The site on this target, a CBS domain-containing protein from rosids, poses a mixed chemical problem. Its helices and an adjoining loop put hydrophobic side chains close to charged ones and to exposed backbone, so a nanobody must cover the greasy parts without stranding polar groups away from water.

Target sequence: MVALRIEVLLGFNKSMLSPYLLPQVLPGNPIERIMLPLETVRPLSGSLELKKVVMRLYREPVVPIIDDWGSCIGLLHREDCCEMNAPLSTMMRSPPPCVTTTTSIGHVVDLVLKKKYKMVIVVKHNNLNGTTHGSRAVGVFTAE

Starting nanobody: EVQLVESGGGLVQAGGSLRLSCVASGISLRGSINAWYRQPPGNERDWVATIDTRNTHYADSVKGRFTVSRDNAKNTLYLQMNSLEPEDTATYYCWDMRGNIWGQGTLVTVSS

In silico complex, binder last:
């Protein structure tokens, strides 16, 4: 079942829905306008054992996984959990699917629908003297 | 349709045994984490036992008396309950992590 949020976003451009009612969700706008800040989804450390956090997976089908430095290194999906005593990093999908803060909403929605992602990490490139130098996870987009 | 259906509950004398079954349909139990919980009358649902791909895990109150197992060919989770005590009286539920789905429960009554 496609999430209601995705269907609402797709509908804003196609019919009599006015762009003036919800302009920030237009497919041409950057994903950063609608993304959730990374901290609001409370990422989990990859070194934690599943048994300590199983209640999160009870309520959340996917959770971002971070290393000791706060970098997002993967996504843990409830359906991949298989060992209660195992560290989360051994069951996560890595690398996480990423888009940038400037990727258009339409492109992200198309990607999510095509690949059936439940969550995509939004990154911001670190620039030094006009050259891209690494990236930092700043948010997520979820298909819920 | 995805569902879990428990069976095997009933009335048993203290010291007796029961075997509970939980049949999954629409989803495979292979590779997942499955658990049994129980809800005593008037109380909250308590964890009983868990089986994952490598190990089984038990609440202290049931260790040595209960055994959780899984038959992947029959897509069925089991709970063998031995040396039953009146405190084991509860509705027993199975749970599957992959689908995040519960069964409807089966009542176990242990009389003294």
């Amino acid at each position: 079942m496609v999430a209601l949020r995705i269907e609402v976003l797709l509908g804003f451009n196609k019919s009599m829905l006015s762009p003036y009612l919800l302009p920030q969700v237009l497919p041409g706008n950057p994903i950063e306008r609608i993304m959730l800040p990374l901290e609001t989804v409370r990422p989990l450390s990859g070194s934690l054992e599943l048994k300590k956090v199983v209640m999160r997976l009870y309520r959340e089908p996917v959770v971002p996984i971070i290393d000791d430095w706060g970098s997002c290194i993967g996504l843990l999906h409830r359906e991949d959990c298989c060992e209660m005593n195992a560290p989360l990093s051994t069951m996560m999908r890595s690398p996480p699917p990423c888009v940038t803060t400037t990727t258009s909403i339409g492109h992200v929605v198309d990607l999510v629908l095509k690949k059936k992602y439940k969550m995509v990490i939004v990154v911001k490139h670190n620039n030094l003297n006009g050259t891209t130098h690494g990236s930092r996870a700043v948010g997520v987009f979820t298909a819920e | 349709e995805v569902q879990l259906v428990e069976s095997g509950g009933g009335l048993v004398q203290a010291g007796g045994s029961l075997r509970l079954s939980c049949v999954a349909s629409g989803i495979s139990l292979r590779g997942s984490i499955n658990a049994w919980y129980r809800q005593p009358p008037g109380n909250e649902r308590d964890w009983v036992a868990t089986i994952d791909t490598r190990n089984t895990h038990y609440a202290d109150s049931v260790k040595g008396r209960f055994t959780v197992s899984r038959d992947n060919a029959k897509n069925t989770l089991y709970l063998q309950m031995n040396s039953l005590e009146p405190e084991d009286t509860a509705t027993y539920y199975c749970w599957d992590m992959r689908g995040n789905i519960w069964g409807q429960g089966t009542l176990v009554t242990v009389s003294s």

All structures and effects described here are computed from a model of the interface, and none is measured. Residues are numbered sequentially along each chain, not by an antibody scheme. Each variant is made from the parent sequence, the best design up to that point.

## Positions 31, 52 and 57

What happens when the binder changes glycine 31 to phenylalanine, aspartate 52 to tyrosine and histidine 57 to methionine? Predicted binding is sharply reduced.

In the parent, Asp52 in CDR2 lies against target Glu83 and Met84 and hydrogen-bonds to the Met84 backbone. Binder His57 also touches Met84, while Gly31 grazes target Cys81 and Cys82. The variant cannot be placed reliably. Two new rings may crowd the target loop, but no single replacement can be blamed.

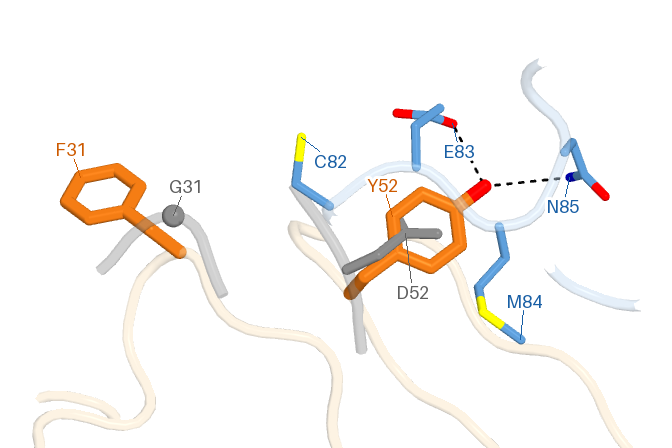
Aspartate 52 to tyrosine and glycine 31 to phenylalanine beside target Cys82 to Asn85, with old side chains gray, new ones orange and target residues blue. Only one of the repeated predictions is pictured each time, with dashes for its possible hydrogen bonds; the description keeps to bonds found in a majority of the models.

## Serine 53 and leucine 97

How does the binder fare with threonine 53 to serine and methionine 97 to leucine? Its predicted binding is reduced.

Ser53 keeps threonine's hydrogen bonds to the backbone of target Cys82. In CDR3, Met97 touches target Val54, Arg78 and Cys81, whereas leucine trades Cys81 for Leu57. The shorter, branched side chain may span this patch less well.

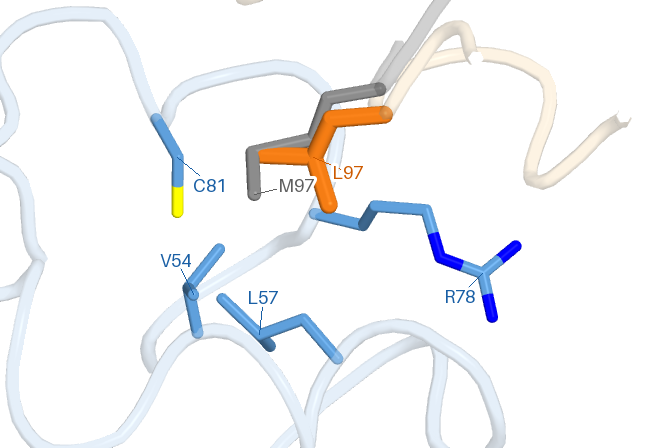
Methionine 97 to leucine among target Val54, Leu57, Arg78 and Cys81.

## Valine 53 and leucine 97

What if methionine 97 to leucine comes with threonine 53 to valine? Predicted binding is again reduced.

Lacking a hydroxyl, Val53 loses a hydrogen bond to target Cys82, although the bond between their backbones survives. Leu97 now reaches only target Arg78. Either loss could matter.

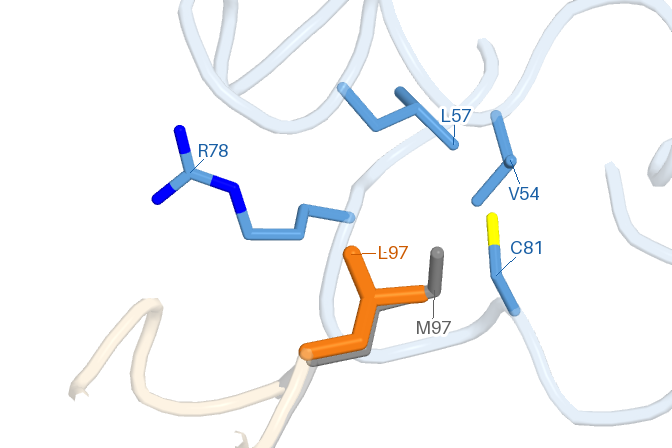
Methionine 97 to leucine, with target Val54, Leu57, Arg78 and Cys81.

## Positions 28, 31 and 97

What follows from serine 28 to threonine, glycine 31 to asparagine and methionine 97 to phenylalanine? Together they reduce predicted binding.

Phe97 keeps methionine's partners and adds target Leu57. Binder position 28 stays off the interface and position 31 at its fringe, while His57 loses target Met84. These mixed changes do not clearly explain the result.

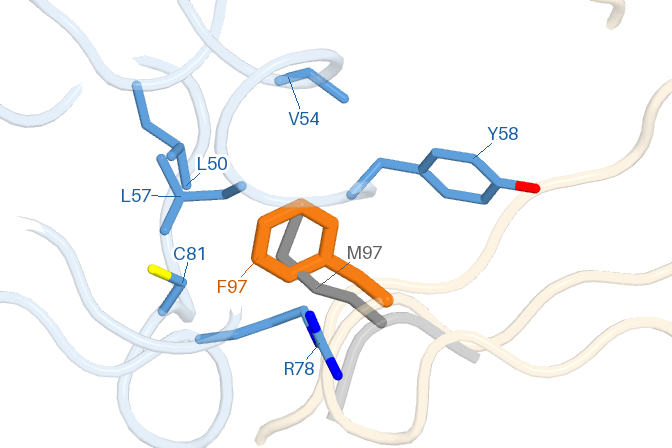
Methionine 97 to phenylalanine near target Val54, Leu57, Arg78 and Cys81.

## Positions 52 and 98

What do aspartate 52 to threonine and arginine 98 to isoleucine do? They leave predicted binding about unchanged.

The modelled nanobody, however, sits differently. Its residue 52 leaves target Glu83 and Met84 to hydrogen-bond with Asp110, and residue 98 leaves target Glu79 for Gln24, Leu26 and Pro27. The tie therefore says little about how these replacements suit the original site, and neither is kept.

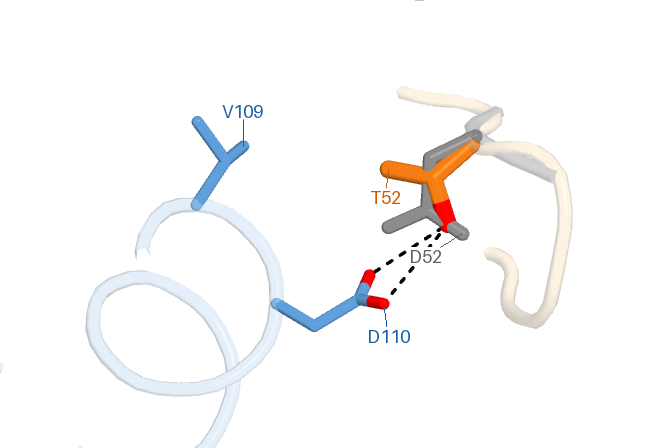
Aspartate 52 to threonine near target Val109 and Asp110, with the old binder laid onto the new pose.

## Valine 53 and phenylalanine 97

How does threonine 53 to valine combine with methionine 97 to phenylalanine? Predicted binding is essentially unchanged, and the starting design remains the parent sequence.

Val53 again gives up a hydrogen bond, and binder Asp52 and His57 no longer rest against target Met84. Phe97 adds target Leu50 and Leu57 to methionine's contacts. Since Val53 with Leu97 falls short of the same parent, the ring appears to suit this patch better than leucine.

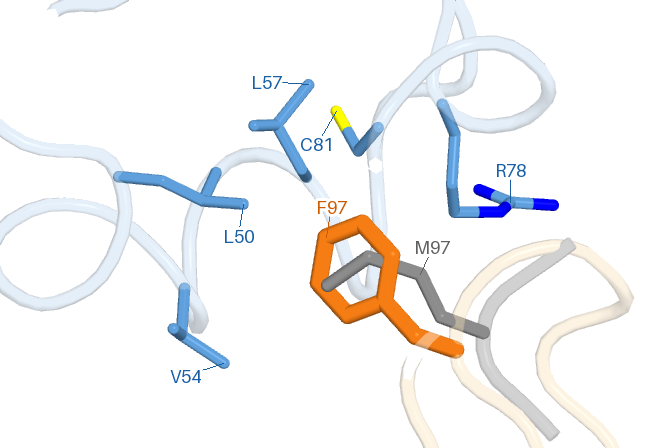
Methionine 97 to phenylalanine among target Leu50, Val54, Leu57, Arg78 and Cys81.

## Positions 57, 95 and 97

What about histidine 57 to tyrosine, tryptophan 95 to methionine and methionine 97 to phenylalanine? Predicted binding is improved, and all three enter the parent sequence.

Binder Tyr57 keeps the contact with target Met84 and adds a hydrogen bond to Asn85. Met95 touches target Tyr58, as tryptophan does. Phe97 spreads across target Val54, Leu57, Tyr58, Arg78 and Cys81. A slimmer residue 95 may give the ring room, though the credit belongs to the set.

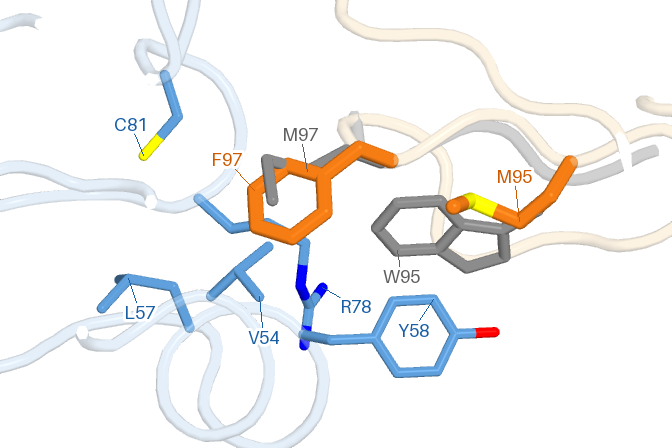
Methionine 97 to phenylalanine and tryptophan 95 to methionine beside target Val54, Leu57, Tyr58 and Arg78.

## Positions 53, 55 and 95

Where do threonine 53 to serine, asparagine 55 to glycine and methionine 95 to tryptophan lead? The result is reduced predicted binding.

Ser53 holds target Cys82 but drops the parent's hydrogen bond to Glu83, and Gly55 loses a faint contact with target Asn85. Trp95 meets target Val54 instead of Tyr58. Binder Tyr57 also loses both its partners, which suggests that CDR2 is seated less well.

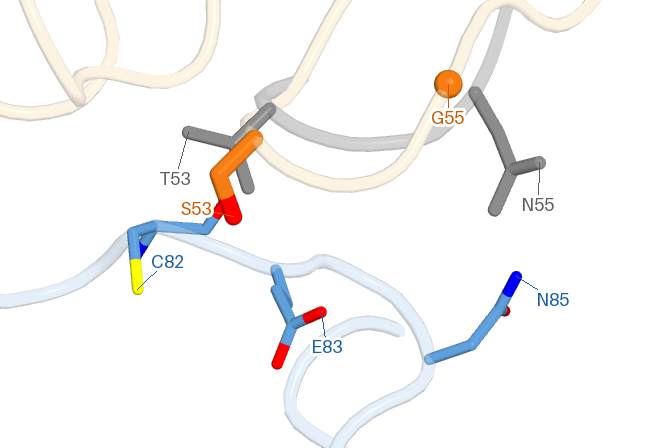
Threonine 53 to serine and asparagine 55 to glycine near target Cys82, Glu83 and Asn85.

## Positions 31 and 57

What is the effect of glycine 31 to tryptophan with tyrosine 57 to threonine? Predicted binding is greatly reduced.

For all its bulk, Trp31 only brushes target Cys81 and Cys82, as glycine does. Thr57 loses target Met84 and Asn85, probably because it is too short. Binder Asp52 and Thr53 also shed contacts with that loop.

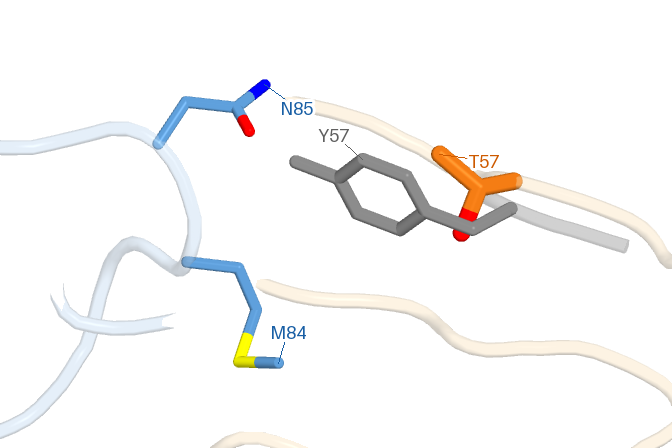
Tyrosine 57 to threonine beside target Met84 and Asn85.

## Positions 97, 98 and 100

How does CDR3 respond to phenylalanine 97 to aspartate, arginine 98 to lysine and asparagine 100 to tryptophan? Predicted binding is steeply reduced, and no dependable complex emerges.

In the parent, Arg98 contacts target Glu79, Asp80 and Cys81, and Asn100 lies against target Tyr58 and Arg78. A likely difficulty is Asp97, which offers a charge to the largely hydrophobic patch that phenylalanine covers, but its effect is not isolated.

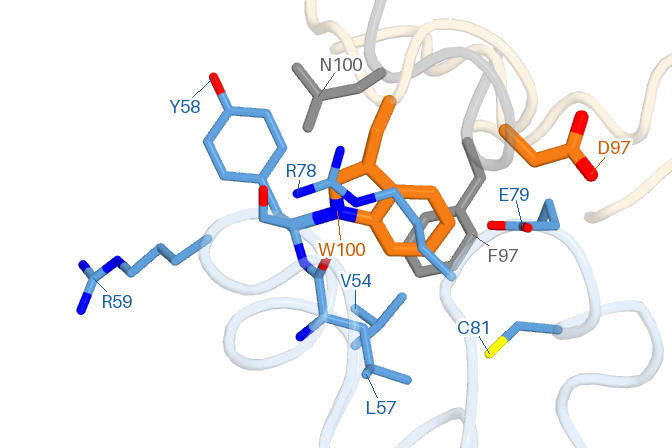
Phenylalanine 97 to aspartate and asparagine 100 to tryptophan near target Val54, Leu57, Tyr58 and Arg78.

## Lysine 98

What does arginine 98 to lysine do alone? It improves predicted binding, and Lys98 joins the parent sequence.

Lysine still touches target Glu79 but lacks arginine's contact with Asp80 and its hydrogen bonds to the Glu79 and Cys81 backbone. The charge is the same, and the contacts do not explain the gain.

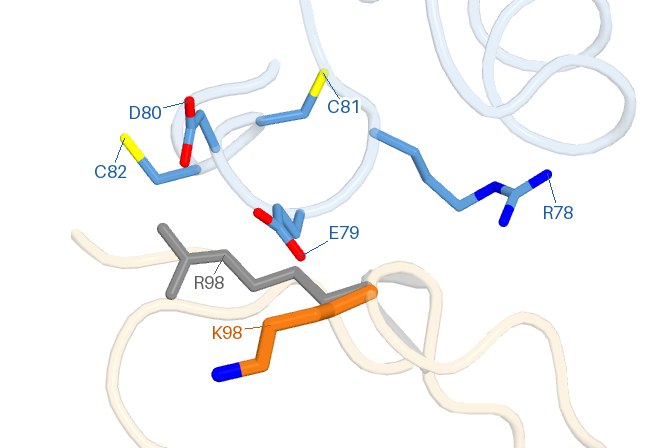
Arginine 98 to lysine alongside target Arg78 to Cys82.

## Positions 57, 98 and 100

What comes of tyrosine 57 to asparagine, lysine 98 to leucine and asparagine 100 to arginine? Predicted binding stays about level, so the parent sequence stands.

Asn57 scarcely reaches target Met84 and Asn85, while Leu98 keeps the contact with target Glu79. Like asparagine, Arg100 hydrogen-bonds to target Tyr58, but it brings a positive charge near target Arg78. The contacts leave unclear what offsets these apparent costs.

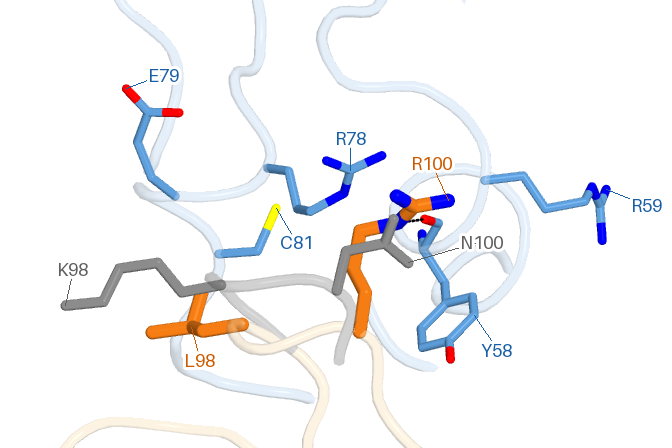
Asparagine 100 to arginine and lysine 98 to leucine near target Tyr58, Arg78 and Glu79.

## Positions 33 and 98

How do isoleucine 33 to valine and lysine 98 to aspartate affect the design? Predicted binding is strongly reduced, with no trustworthy placement of the binder.

The parent's Ile33 bridges target Cys81, Cys82 and Met84, and valine is a carbon shorter. Asp98 would put a negative charge beside target Glu79. Lost packing and repulsion are both plausible causes.

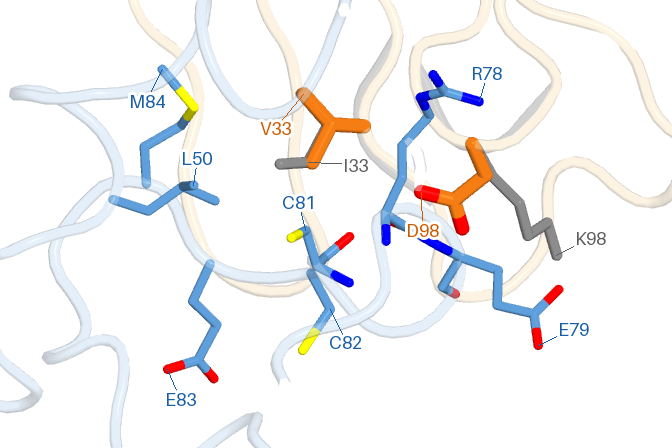
Isoleucine 33 to valine and lysine 98 to aspartate near target Glu79, Cys81, Cys82 and Met84, with the variant laid onto the parent's pose.

## Positions 98 and 100

What results from lysine 98 to asparagine with asparagine 100 to threonine? Predicted binding is improved, and both replacements are carried forward.

Asn98 still touches target Glu79 and adds hydrogen bonds to the backbone of Arg78, Glu79 and Cys81. Thr100 stays against target Tyr58 and Arg78 without asparagine's hydrogen bonds, and binder Met95 loses Tyr58. A short amide may fit the backbone at this helix end well, though neither replacement is tested alone.

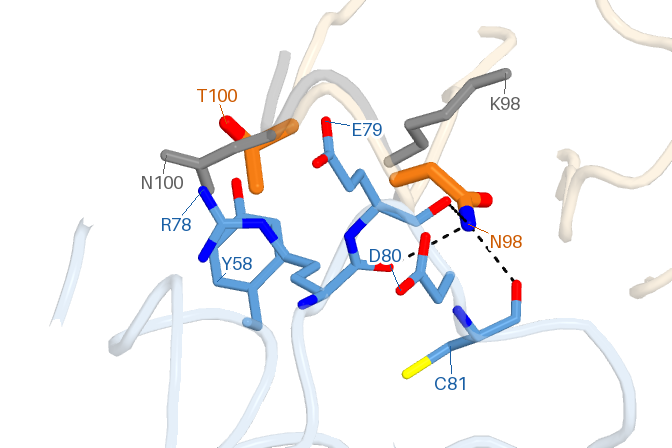
Lysine 98 to asparagine and asparagine 100 to threonine beside target Tyr58 and Arg78 to Cys81.

## Isoleucine 97

What happens with phenylalanine 97 to isoleucine alone? Predicted binding is greatly reduced.

Isoleucine retains target Val54 but loses Leu57, Tyr58, Arg78 and Cys81. Being hydrophobic is apparently not enough here, and the ring's breadth and reach seem to matter.

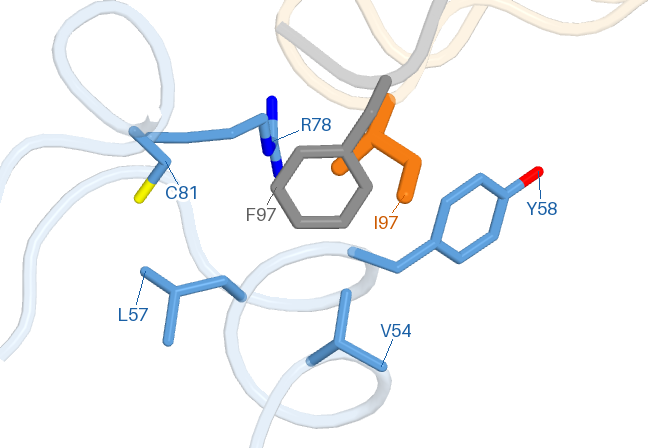
Phenylalanine 97 to isoleucine among target Val54, Leu57, Tyr58, Arg78 and Cys81.

## Positions 33, 54 and 97

And what of isoleucine 33 to valine, arginine 54 to alanine and phenylalanine 97 to glycine? They sharply reduce predicted binding and leave the binder's position uncertain.

Valine trims the side chain facing the target loop, alanine cannot form Arg54's salt bridge with target Glu83, and glycine removes the ring. All may contribute.

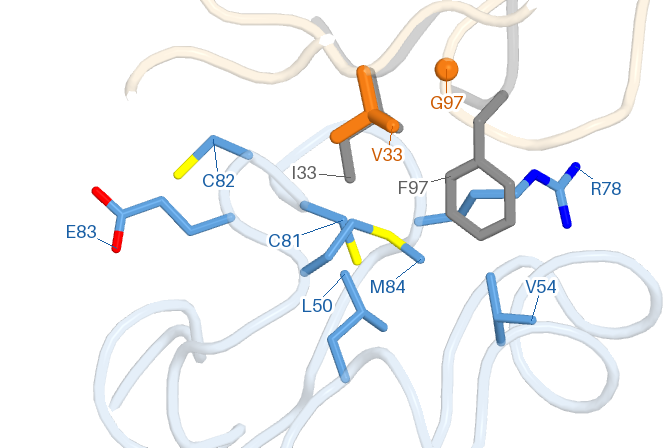
Phenylalanine 97 to glycine and isoleucine 33 to valine near target Val54, Arg78, Cys81 and Met84, with the variant laid onto the parent's pose.

## What the predictions favor

The best design carries Tyr57, Met95, Phe97, Asn98 and Thr100, and its predicted binding is greatly improved over the start.

Final sequence: EVQLVESGGGLVQAGGSLRLSCVASGISLRGSINAWYRQPPGNERDWVATIDTRNTYYADSVKGRFTVSRDNAKNTLYLQMNSLEPEDTATYYCMDFNGTIWGQGTLVTVSS

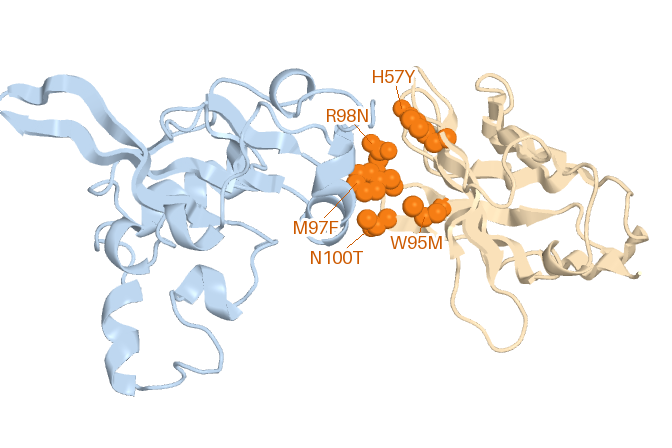
The final complex, with the target pale blue, the binder pale orange and side chains that differ from the start as orange spheres.

The predictions most clearly favor a broad aromatic ring at binder position 97, covering target Val54, Leu57, Tyr58, Arg78 and Cys81. Beside it they favor the pairing of Asn98, an amide that bonds to target backbone, with a compact Thr100. Framework Trp102 adds a hydrogen bond to target Tyr58.

Along the target loop, the favored binder has hydrophobic Ile33, backbone hydrogen bonds from Asp52 and Thr53, a positive Arg54 facing target Glu83, and Tyr57 reaching target Met84 and Asn85. These preferences are less certain because they come from combined replacements.

The predictions argue against isoleucine or leucine at binder position 97 and, more tentatively, against glycine or aspartate there, aspartate at 98, bulky rings at 31 and a shorter side chain at 33.